The starting design was an antibody Fv that lay across the β-strands and adjoining loops of a surface-adhesin protein E-like domain-containing protein from Calothrix elsteri. All structures and outcomes described here were computed, and none has been checked by experiment.

Target: MFKKLTLGALLALSFILPVKAENWVNVANDTDGNANYVDSDSILAHKTIEGRFVYWTMRASPSGYKKAEEVTNCRNRTAGLLKLVSYTKSWHLIDSMRIDDVRMNSVVPGSVGEGIHDYVCQ

Starting design: VH: QVQLPESGPRLVKPSETLSLTCSVSGESINSNWIVDTWIRQHPGKGLEWIGNILNGEYIFYSPSLKTRLTISIDTSKNQFYLRLNSATAADTAVYYCARQETSTDYDTDDYRIPAVWGQGTTVTVSS VL: DIVMTQSPLSLPVTPGEPASISCRSSQSLLSDDGLNLLDWYLQKPGQSPQLLIYLASNRASGVPDRFSGSGSGTYFTLKISRVEAEDVGVYYCMQRVRVRFTFGQGTKVEIK

The predicted pose of the binder on its target:
Amino acid sequence: MFKKLTLGALLALSFILPVKAENWVNVANDTDGNANYVDSDSILAHKTIEGRFVYWTMRASPSGYKKAEEVTNCRNRTAGLLKLVSYTKSWHLIDSMRIDDVRMNSVVPGSVGEGIHDYVCQ
Amino acid sequence: QVQLPESGPRLVKPSETLSLTCSVSGESINSNWIVDTWIRQHPGKGLEWIGNILNGEYIFYSPSLKTRLTISIDTSKNQFYLRLNSATAADTAVYYCARQETSTDYDTDDYRIPAVWGQGTTVTVSS
Amino acid sequence: DIVMTQSPLSLPVTPGEPASISCRSSQSLLSDDGLNLLDWYLQKPGQSPQLLIYLASNRASGVPDRFSGSGSGTYFTLKISRVEAEDVGVYYCMQRVRVRFTFGQGTKVEIK
């Protein structure tokens, strides 16, 4: 359950603005109908590599939630996984894994990954 | 209960390709996280990680084997595969596949992280 | 790689008595999410490994409550409150804080 906050909605909430803002935008649904989101407030440019961004994604499913920290290269249309975290339906943390050997793979046309990449890269 | 029999040739000649299949069967749990793994155990030694597949999408390889190693998956057959090229006697081992998955109870929000290993298959590399 | 070091490597036991196995890691296994990503396995003679403890302290399904895990960061302990004959085998700790899993050397538990 996500609330979209526009700039005007953020001003309406200004009395309680969070220190860590999250803004989950639904960018794709997989073939099973599971919604996939990007946290638009988490998108950060890579410090040294132009066209490369780091951001968080989330997949909502009947079994719970998966969050991922991902990296993309908008210039060559590649993406990789930095971290994966799983939660129950009530948002209890279950498991976590960090990727030490990040591999950048080509974005697959028609995939959820393409929807994420296109959103991040505009 | 999930079962993971490994199959493939048990005798491999040096320089040939070691090729194994893990066939996953049994009732899968209601999971939002699946890790499929290849592990081997040399005679009289401990366990060595070979590689894994996260959620059927992301594949990772042991650096010491990476140049010879291919791991793949066929979700329609519920199978995942190990190919190790240019086999040598040093590749003689028992090979295991394993699956870890998270089980969530929607009614109680309880969870478990079961891990099930196959029975293992001995592969001998010798002339 | 994260190096996992178990002690002792060999543990002869008398049935009915407690046993303790330690596992040290070269890097912290405490994730930035607050999870200790350390599992314990038992490989009984002639069998494949079976999960005993996940996330440092949680017993896997069907594991008797005489098994317990504790620890955080870089030091972890598996305890058996009263050893039974069926508990013989090689015990391994495994980290999965990183996708490249690593195992301890194993601790062989056998009856005196």
């Amino acid at each position: 359950m996500f609330k979209k906050l526009t700039l005007g909605a953020l001003l309406a909430l200004s009395f309680i603005l969070p220190v860590k803002a999250e803004n989950w935008v639904n960018v794709a649904n997989d073939t099973d109908g599971n919604a996939n989101y990007v946290d638009s407030d988490s998108i950060l440019a890579h410090k040294t590599i132009e066209g490369r961004f780091v951001y968080w994604t989330m997949r909502a499913s009947p079994s719970g939630y998966k969050k991922a920290e991902e990296v993309t290269n908008c210039r060559n249309r590649t993406a990789g996984l930095l971290k994966l975290v799983s939660y129950t339906k009530s948002w209890h943390l279950i498991d976590s894994m960090r990727i030490d050997d990040v591999r950048m793979n080509s974005v697959v046309p028609g995939s959820v990954g393409e929807g994420i990449h296109d959103y991040v890269c505009q | 209960q999930v079962q993971l029999p490994e199959s493939g040739p048990r005798l491999v000649k040096p320089s040939e390709t070691l090729s194994l299949t893990c066939s996953v069967s049994g009732e899968s749990i209601n999971s939002n996280w699946i890790v499929d793994t290849w592990i081997r155990q040399h005679p009289g030694k401990g366990l060595e990680w070979i590689g894994n597949i996260l959620n059927g999408e992301y594949i990772f390889y042991s650096p010491s084997l990476k140049t010879r190693l291919t791991i793949s998956i066929d979700t329609s057959k519920n199978q995942f595969y190990l190919r190790l090229n240019s086999a040598t006697a040093a590749d003689t081992a028992v090979y295991y596949c394993a699956r870890q998955e998270t089980s969530t109870d929607y009614d109680t929000d309880d969870y478990r992280i079961p891990a099930v290993w196959g029975q293992g298959t001995t592969v001998t590399v010798s002339s | 790689d994260i190096v996992m070091t178990q002690s002792p490597l060999s543990l002869p036991v008398t049935p009915g008595e407690p046993a303790s196995i330690s596992c040290r890691s070269s890097q912290s296994l405490l994730s930035d999410d607050g999870l200790n990503l350390l599992d314990w396995y038992l490989q009984k003679p002639g069998q494949s490994p079976q999960l005993l403890i996940y996330l440092a302290s949680n017993r896997a399904s069907g594991v008797p409550d005489r098994f317990s895990g504790s620890g955080s960061g870089t030091y972890f302990t598996l305890k058996i409150s009263r050893v039974e004959a069926e508990d013989v085998g090689v015990y391994y700790c495994m980290q999965r804080v990183r996708v490249r899993f690593t195992f301890g050397q194993g601790t062989k538990v056998e009856i005196k």

Residues are numbered sequentially along each chain. Heavy-chain CDR-H1 and CDR-H2 covered target Leu84 and Met97, while CDR-H3 reached the loop from Thr88 to His92. Light-chain CDR-L1 faced target Lys83, and CDR-L3 made backbone hydrogen bonds with target Arg98. Each mutant was built on and compared with the baseline, the best design up to that point.

## Light-chain Ser31Asp

Ser31, in CDR-L1, only grazed target Ser96. Under Ser31Asp, predicted binding was essentially unaffected, and the baseline stood. The aspartate hydrogen-bonded to Ser96, but light-chain Asp33 and Leu37 lost their contacts with that serine, so gain and loss probably cancelled.

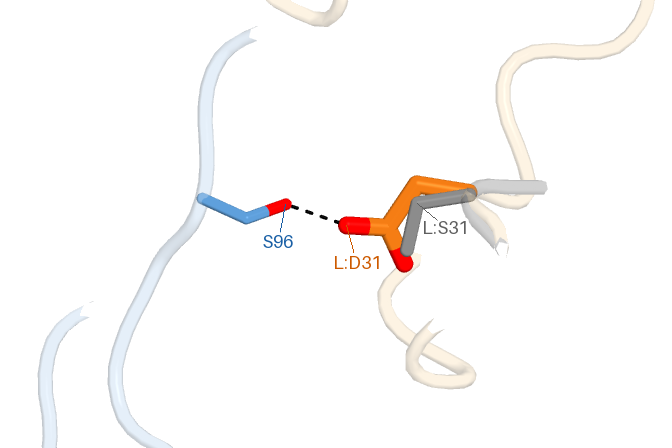
Light-chain Ser31Asp beside target Ser96, with the old side chain in gray, the new one in orange and the target's residues in blue. Dashes in these pictures mark polar contacts in a single prediction; the text goes by what most predictions agree on, which may be fewer bonds.

## Heavy-chain Thr102Ala

Thr102, in CDR-H3, rested against target Ile94. The mutant's predicted affinity sank below the baseline's, and it was set aside. Alanine scarcely reached target Ser86 and Ile94. With neither threonine's bulk nor its hydroxyl, it probably had little to offer this site.

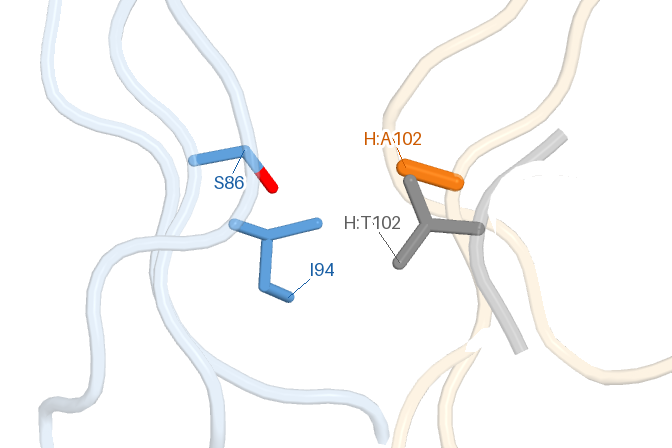
Heavy-chain Thr102Ala with target Ser86 and Ile94.

## Heavy-chain Val35Met/Asp109Thr and light-chain Asp33Met/Arg96Leu

Heavy-chain Val35 brushed target Met97, and Asp109 hydrogen-bonded to the target's Thr88–His92 loop. Light-chain Asp33 and Arg96 formed salt bridges with target Lys83 and Asp95, respectively. Of the two designs, the baseline was by far the better predicted binder and was kept. The mutant could not be placed reliably on the target. Removing so many complementary charges was a plausible cause, although no single mutation could be blamed.

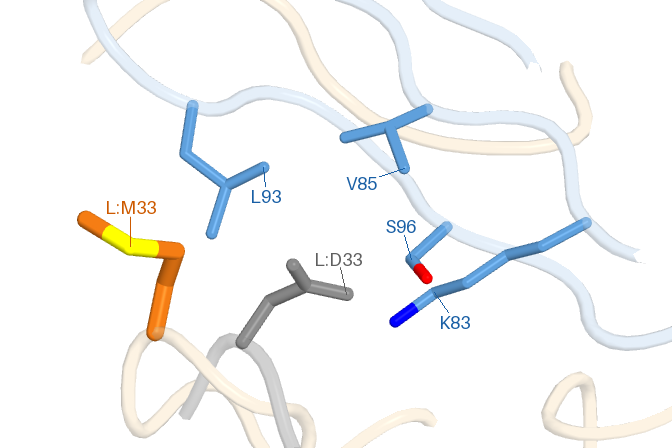
Light-chain Asp33Met, laid onto the baseline's pose, with target Lys83, Val85, Leu93 and Ser96.

## Heavy-chain Asn32Val/Leu54Thr

Asn32, in CDR-H1, hydrogen-bonded to target Ser63 and the backbone of Tyr65 and Tyr87. Leu54, in CDR-H2, lay against target Leu84 and Met97. The pair was predicted to be strongly affinity-reducing and was dropped. No dependable binding arrangement emerged. Short, β-branched valine may have fitted poorly, or threonine may have been too polar for a hydrophobic patch, but the two effects could not be separated.

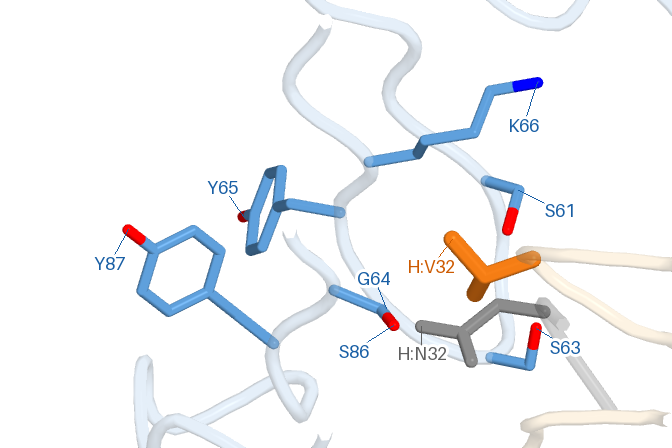
Heavy-chain Asn32Val with nearby target residues, including Ser63, Tyr65 and Tyr87.

## Heavy-chain Asp109Lys

Asp109, in CDR-H3, hydrogen-bonded to the side chains of target Thr88, Ser90 and His92 and the backbone of Lys89 and Ser90. For this mutant, expected binding was weaker than the baseline's, so aspartate stayed. Lysine found no lasting partner, while heavy-chain Trp33 lost contact with target Val85 and light-chain Leu37 with target Ser96. A loop rich in hydrogen-bond donors probably suited a compact carboxylate better than a long cation.

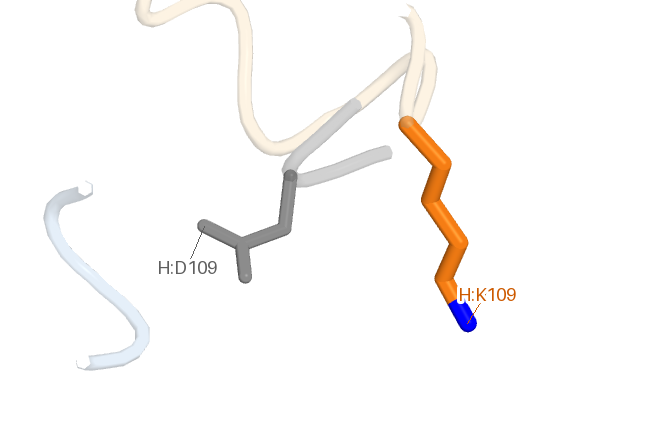
Heavy-chain Asp109Lys, with the old binder laid onto the new pose and no target residue close enough to be drawn.

## Light-chain Phe101Leu

Phe101, in CDR-L3, leaned on target Met97. By the model's reckoning, the mutant was a much weaker binder, and it was rejected. Its position on the target was uncertain. Since leucine is also hydrophobic, the ring's size and flat face probably mattered, either against the methionine sulfur or in supporting the antibody's own loops.

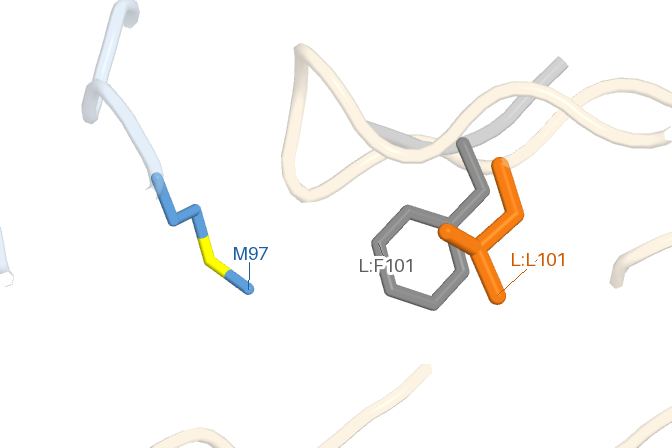
Light-chain Phe101Leu with target Met97.

## Heavy-chain Thr102Phe and light-chain Leu35Lys

Heavy-chain Thr102 touched target Ile94, and light-chain Leu35, in CDR-L1, sat against target Leu93 and Asp95. Under these mutations, predicted binding was far worse, and neither was retained. The model settled on no convincing complex. The ring may have crowded a small site, or lysine may have put a charge where nonpolar packing was needed.

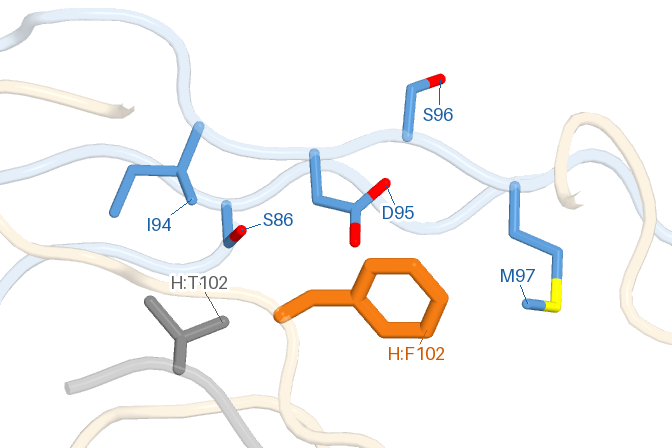
Heavy-chain Thr102Phe, laid onto the baseline's pose, with target Ser86 and Ile94 through Met97.

## Light-chain Arg98Ile

Light-chain Arg98, in CDR-L3, formed a salt bridge with target Asp100 and also lay against the target's own Arg98. The mutant's predicted affinity rose above the baseline's, and it became the new baseline. Isoleucine packed against both residues without the salt bridge, and light-chain Asp32 lost its ion pair with target Arg98. Keeping the packing while removing a positive charge beside another probably outweighed those losses.

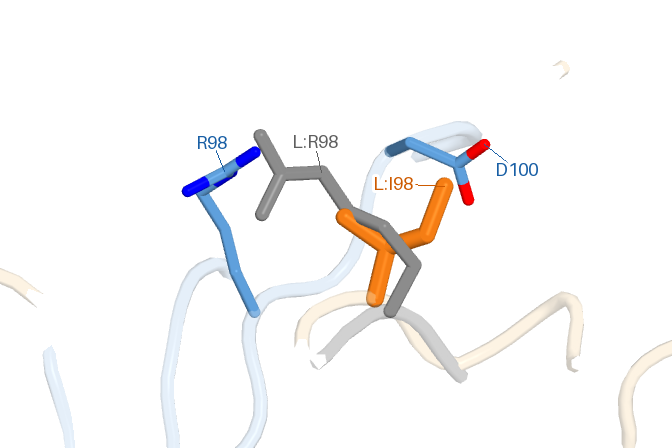
Light-chain Arg98Ile with target Arg98 and Asp100.

## Heavy-chain Tyr58Phe/Phe60Tyr

In CDR-H2, Tyr58 contacted target Leu81 and Phe60 contacted target Ile99. Between mutant and baseline, neither was clearly the better predicted binder, so the baseline remained. Both rings kept their partners, and Tyr60 also reached target Arg103. The rings apparently did the work, with little depending on which carried the hydroxyl.

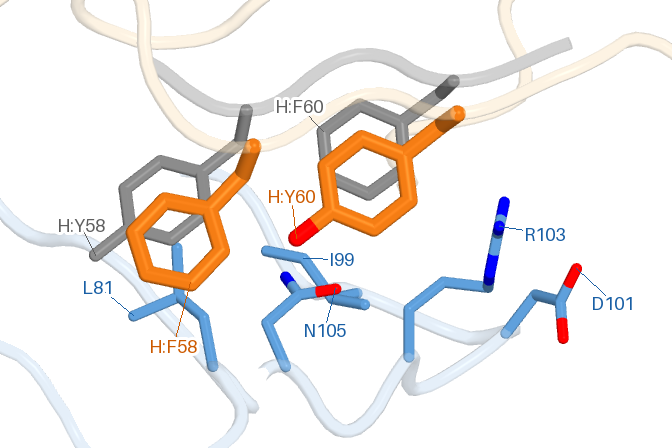
Heavy-chain Tyr58Phe/Phe60Tyr with nearby target residues, including Leu81, Ile99 and Arg103.

## Heavy-chain Tyr111Val and light-chain Ile98Lys

Heavy-chain Tyr111, in CDR-H3, covered target Thr88 and Ile94, while light-chain Ile98 touched target Arg98 and Asp100. The combination was predicted to be affinity-reducing and was discarded. Valine retained only Ile94, and lysine paired with Asp100 but left target Arg98. Elsewhere, heavy-chain hydrogen bonds formed with target Ser61 and Ser63 and lapsed with Asp95. Lost aromatic coverage, the restored positive charge, or both could explain the decline.

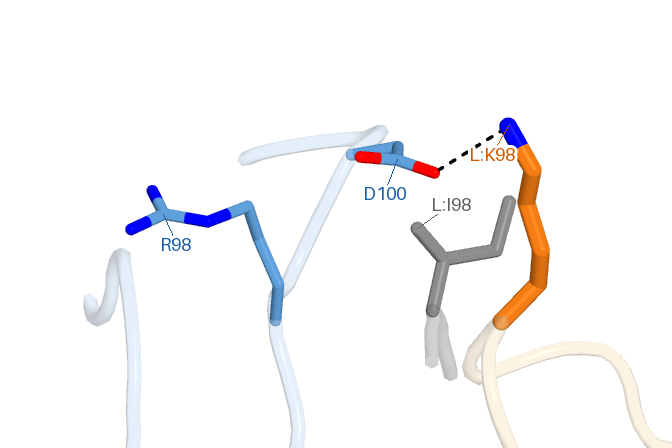
Light-chain Ile98Lys with target Arg98 and Asp100.

## Heavy-chain Asn32Gln/Thr102Ser

In the current baseline, Asn32 hydrogen-bonded to target Ser86 and the backbone of Ser63, and Thr102 still touched target Ile94. Binding was expected to be stronger for this mutant, which became the baseline. Glutamine bonded to the backbone of Ser63 and Tyr87 and lay against Ser86. Serine replaced heavy-chain Gln100 as a partner of target Asp95, using a hydroxyl that alanine had lacked. Heavy-chain Leu54 and Ile113 also gained packing on target Met97 and Asp95, respectively. Either mutation might have improved the fit.

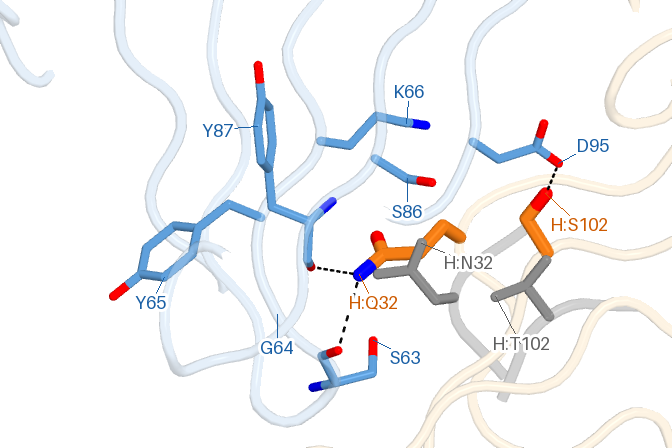
Heavy-chain Asn32Gln/Thr102Ser with nearby target residues, including Ser63, Ser86, Tyr87 and Asp95.

## Heavy-chain Trp33Met/Asn55Asp/Thr104Val and light-chain Asp33Glu

Heavy-chain Trp33 spread over target Leu84–Ser86, Asp95 and Ser96. Asn55, in CDR-H2, skimmed target Lys66 and Leu84, and Thr104, in CDR-H3, bonded to the backbone of target Ser63. Light-chain Asp33 paired with target Lys83, hydrogen-bonded to Ser96 and touched Val85 and Leu93. The model judged the mutant a stronger binder, and all four mutations entered the baseline.

Heavy-chain Met33 touched only Leu84, Asp55 formed a salt bridge with target Lys66, and Val104 packed against Ser63. Light-chain Glu33 preserved the aspartate's contacts, and neighbouring Asp32 joined it at Lys83, while heavy-chain Asp109 lost its bond to target His92. Better charge pairing or relief of crowding may have helped, but no mutation could be credited alone.

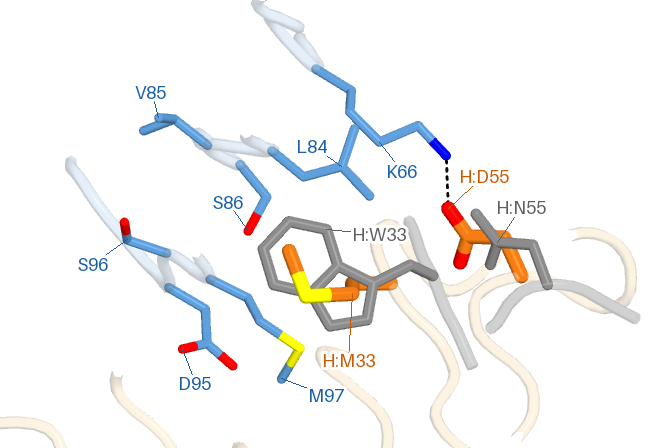
Heavy-chain Trp33Met/Asn55Asp with nearby target residues, including Lys66, Leu84 and Asp95.

## Light-chain Glu33Thr

Glu33 engaged target Lys83 and Ser96 through its carboxylate and lay across Val85 and Leu93. Under Glu33Thr, predicted binding was far worse, so glutamate was kept. Threonine held only the Leu93 contact. The position apparently needed an acid able to reach Lys83 and Ser96, as both aspartate and glutamate had done.

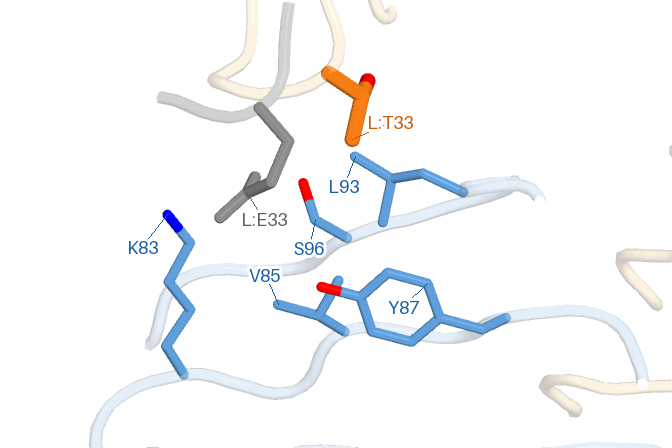
Light-chain Glu33Thr with target Lys83, Val85, Tyr87, Leu93 and Ser96.

## Heavy-chain Asp55Leu

Asp55 formed a salt bridge with target Lys66. The mutant's predicted affinity stayed about level with the baseline's, and it was not adopted. Leucine packed against target Leu84 instead, while heavy-chain Met33 reached target Ser96 and Leu54 reached target Ile99. The added packing may have compensated for the lost ion pair.

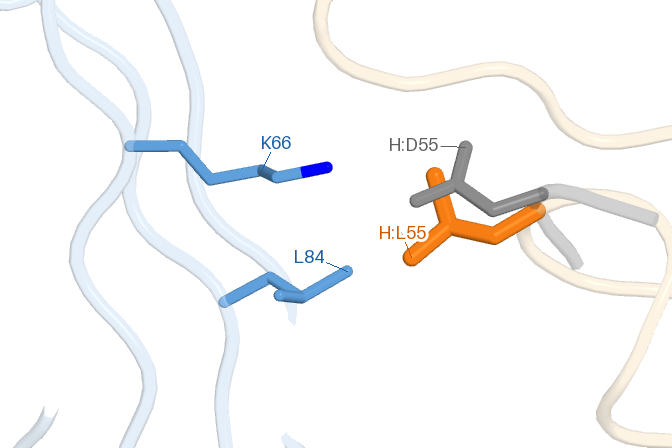
Heavy-chain Asp55Leu with target Lys66 and Leu84.

## Heavy-chain Asp55Glu

The same aspartate, paired with target Lys66, was lengthened by a methylene group. Neither design emerged as the better predicted binder, and the baseline was unchanged. Glutamate kept the salt bridge and also touched target Leu84. The similar results with aspartate, leucine and glutamate suggested a permissive position.

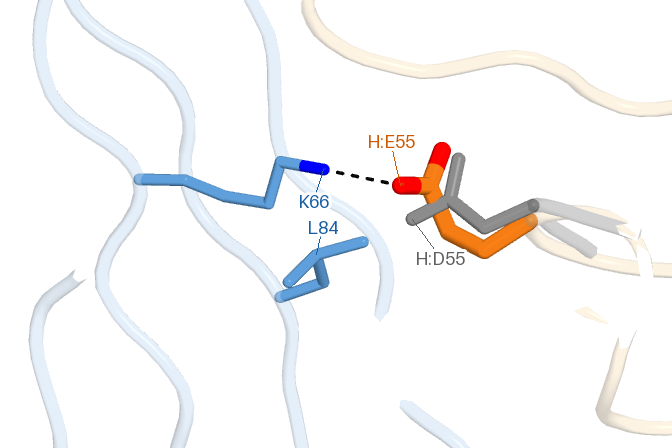
Heavy-chain Asp55Glu with target Lys66 and Leu84.

## Heavy-chain Gln32Leu

Gln32 now hydrogen-bonded to target Ser63, touched Gly64 and bonded through its backbone to target Lys66. The mutation was predicted to be affinity-neutral and was not carried forward. Leucine kept the backbone bond and nestled against target Ser63, Gly64 and Ser86. Packing could apparently replace side-chain hydrogen bonds here, so lost polarity alone was an unlikely explanation for the Asn32Val/Leu54Thr result.

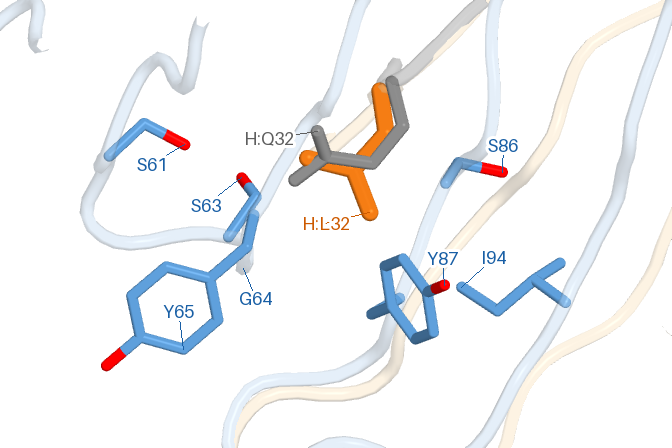
Heavy-chain Gln32Leu with nearby target residues, including Ser63, Gly64 and Ser86.

## Heavy-chain Leu54Val

Leu54 rested on target Leu84. Expected binding for the mutant was on par with the baseline's, and leucine remained. Valine made only glancing contact with target Leu84 and Met97, suggesting that close packing at this position contributed little in this background.

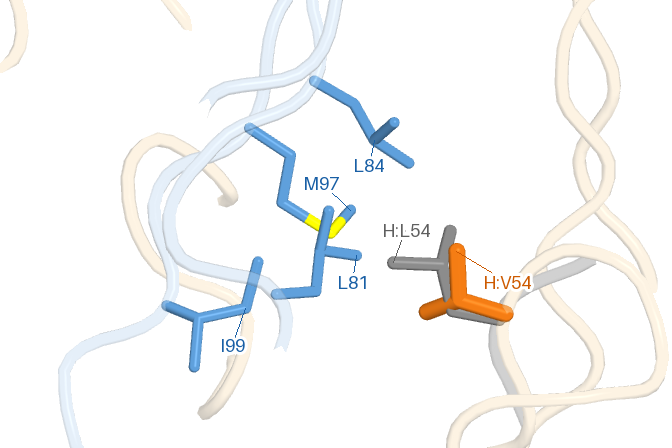
Heavy-chain Leu54Val with target Leu81, Leu84, Met97 and Ile99.

## The resulting design

The best design overall carried heavy-chain Asn32Gln/Trp33Met/Asn55Asp/Thr102Ser/Thr104Val and light-chain Asp33Glu/Arg98Ile. It was predicted to bind far better than the starting design, and its interface was modelled with confidence.

Final design: VH: QVQLPESGPRLVKPSETLSLTCSVSGESINSQMIVDTWIRQHPGKGLEWIGNILDGEYIFYSPSLKTRLTISIDTSKNQFYLRLNSATAADTAVYYCARQESSVDYDTDDYRIPAVWGQGTTVTVSS VL: DIVMTQSPLSLPVTPGEPASISCRSSQSLLSDEGLNLLDWYLQKPGQSPQLLIYLASNRASGVPDRFSGSGSGTYFTLKISRVEAEDVGVYYCMQRVIVRFTFGQGTKVEIK

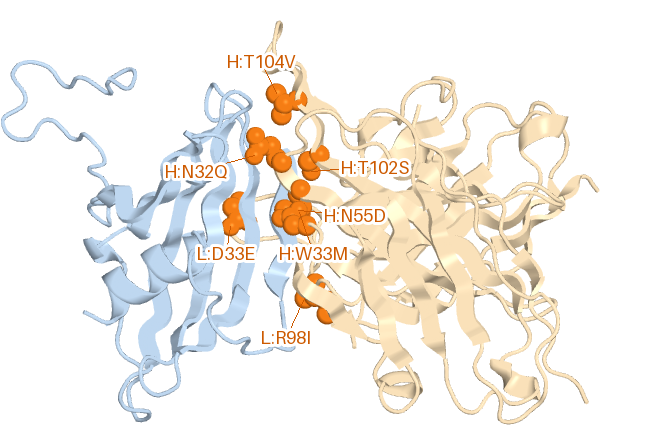
The whole final complex, with the target in pale blue, the binder in pale orange and side chains that differ from the start as orange spheres.

Against this target, the predictions favored an acid at light-chain 33 for target Lys83 and Ser96, phenylalanine at light-chain 101 against target Met97, and aspartate at heavy-chain 109 for the target's Thr88–Ser90 loop. They preferred hydrophobic isoleucine to arginine at light-chain 98, beside target Arg98, and a small hydroxyl-bearing residue at heavy-chain 102, near target Ile94 and Asp95. Heavy-chain Tyr111 and light-chain Leu35 and Arg96 also appeared worth keeping, although they were changed only in combinations.

There was more latitude at heavy-chain 32, 54, 55, 58 and 60, and at light-chain 31. The predictions weighed against removing the acid facing target Lys83, shrinking the ring on Met97, cutting heavy-chain 102 back to alanine, and placing a positive charge at heavy-chain 109 or light-chain 98, even where the latter could form a salt bridge.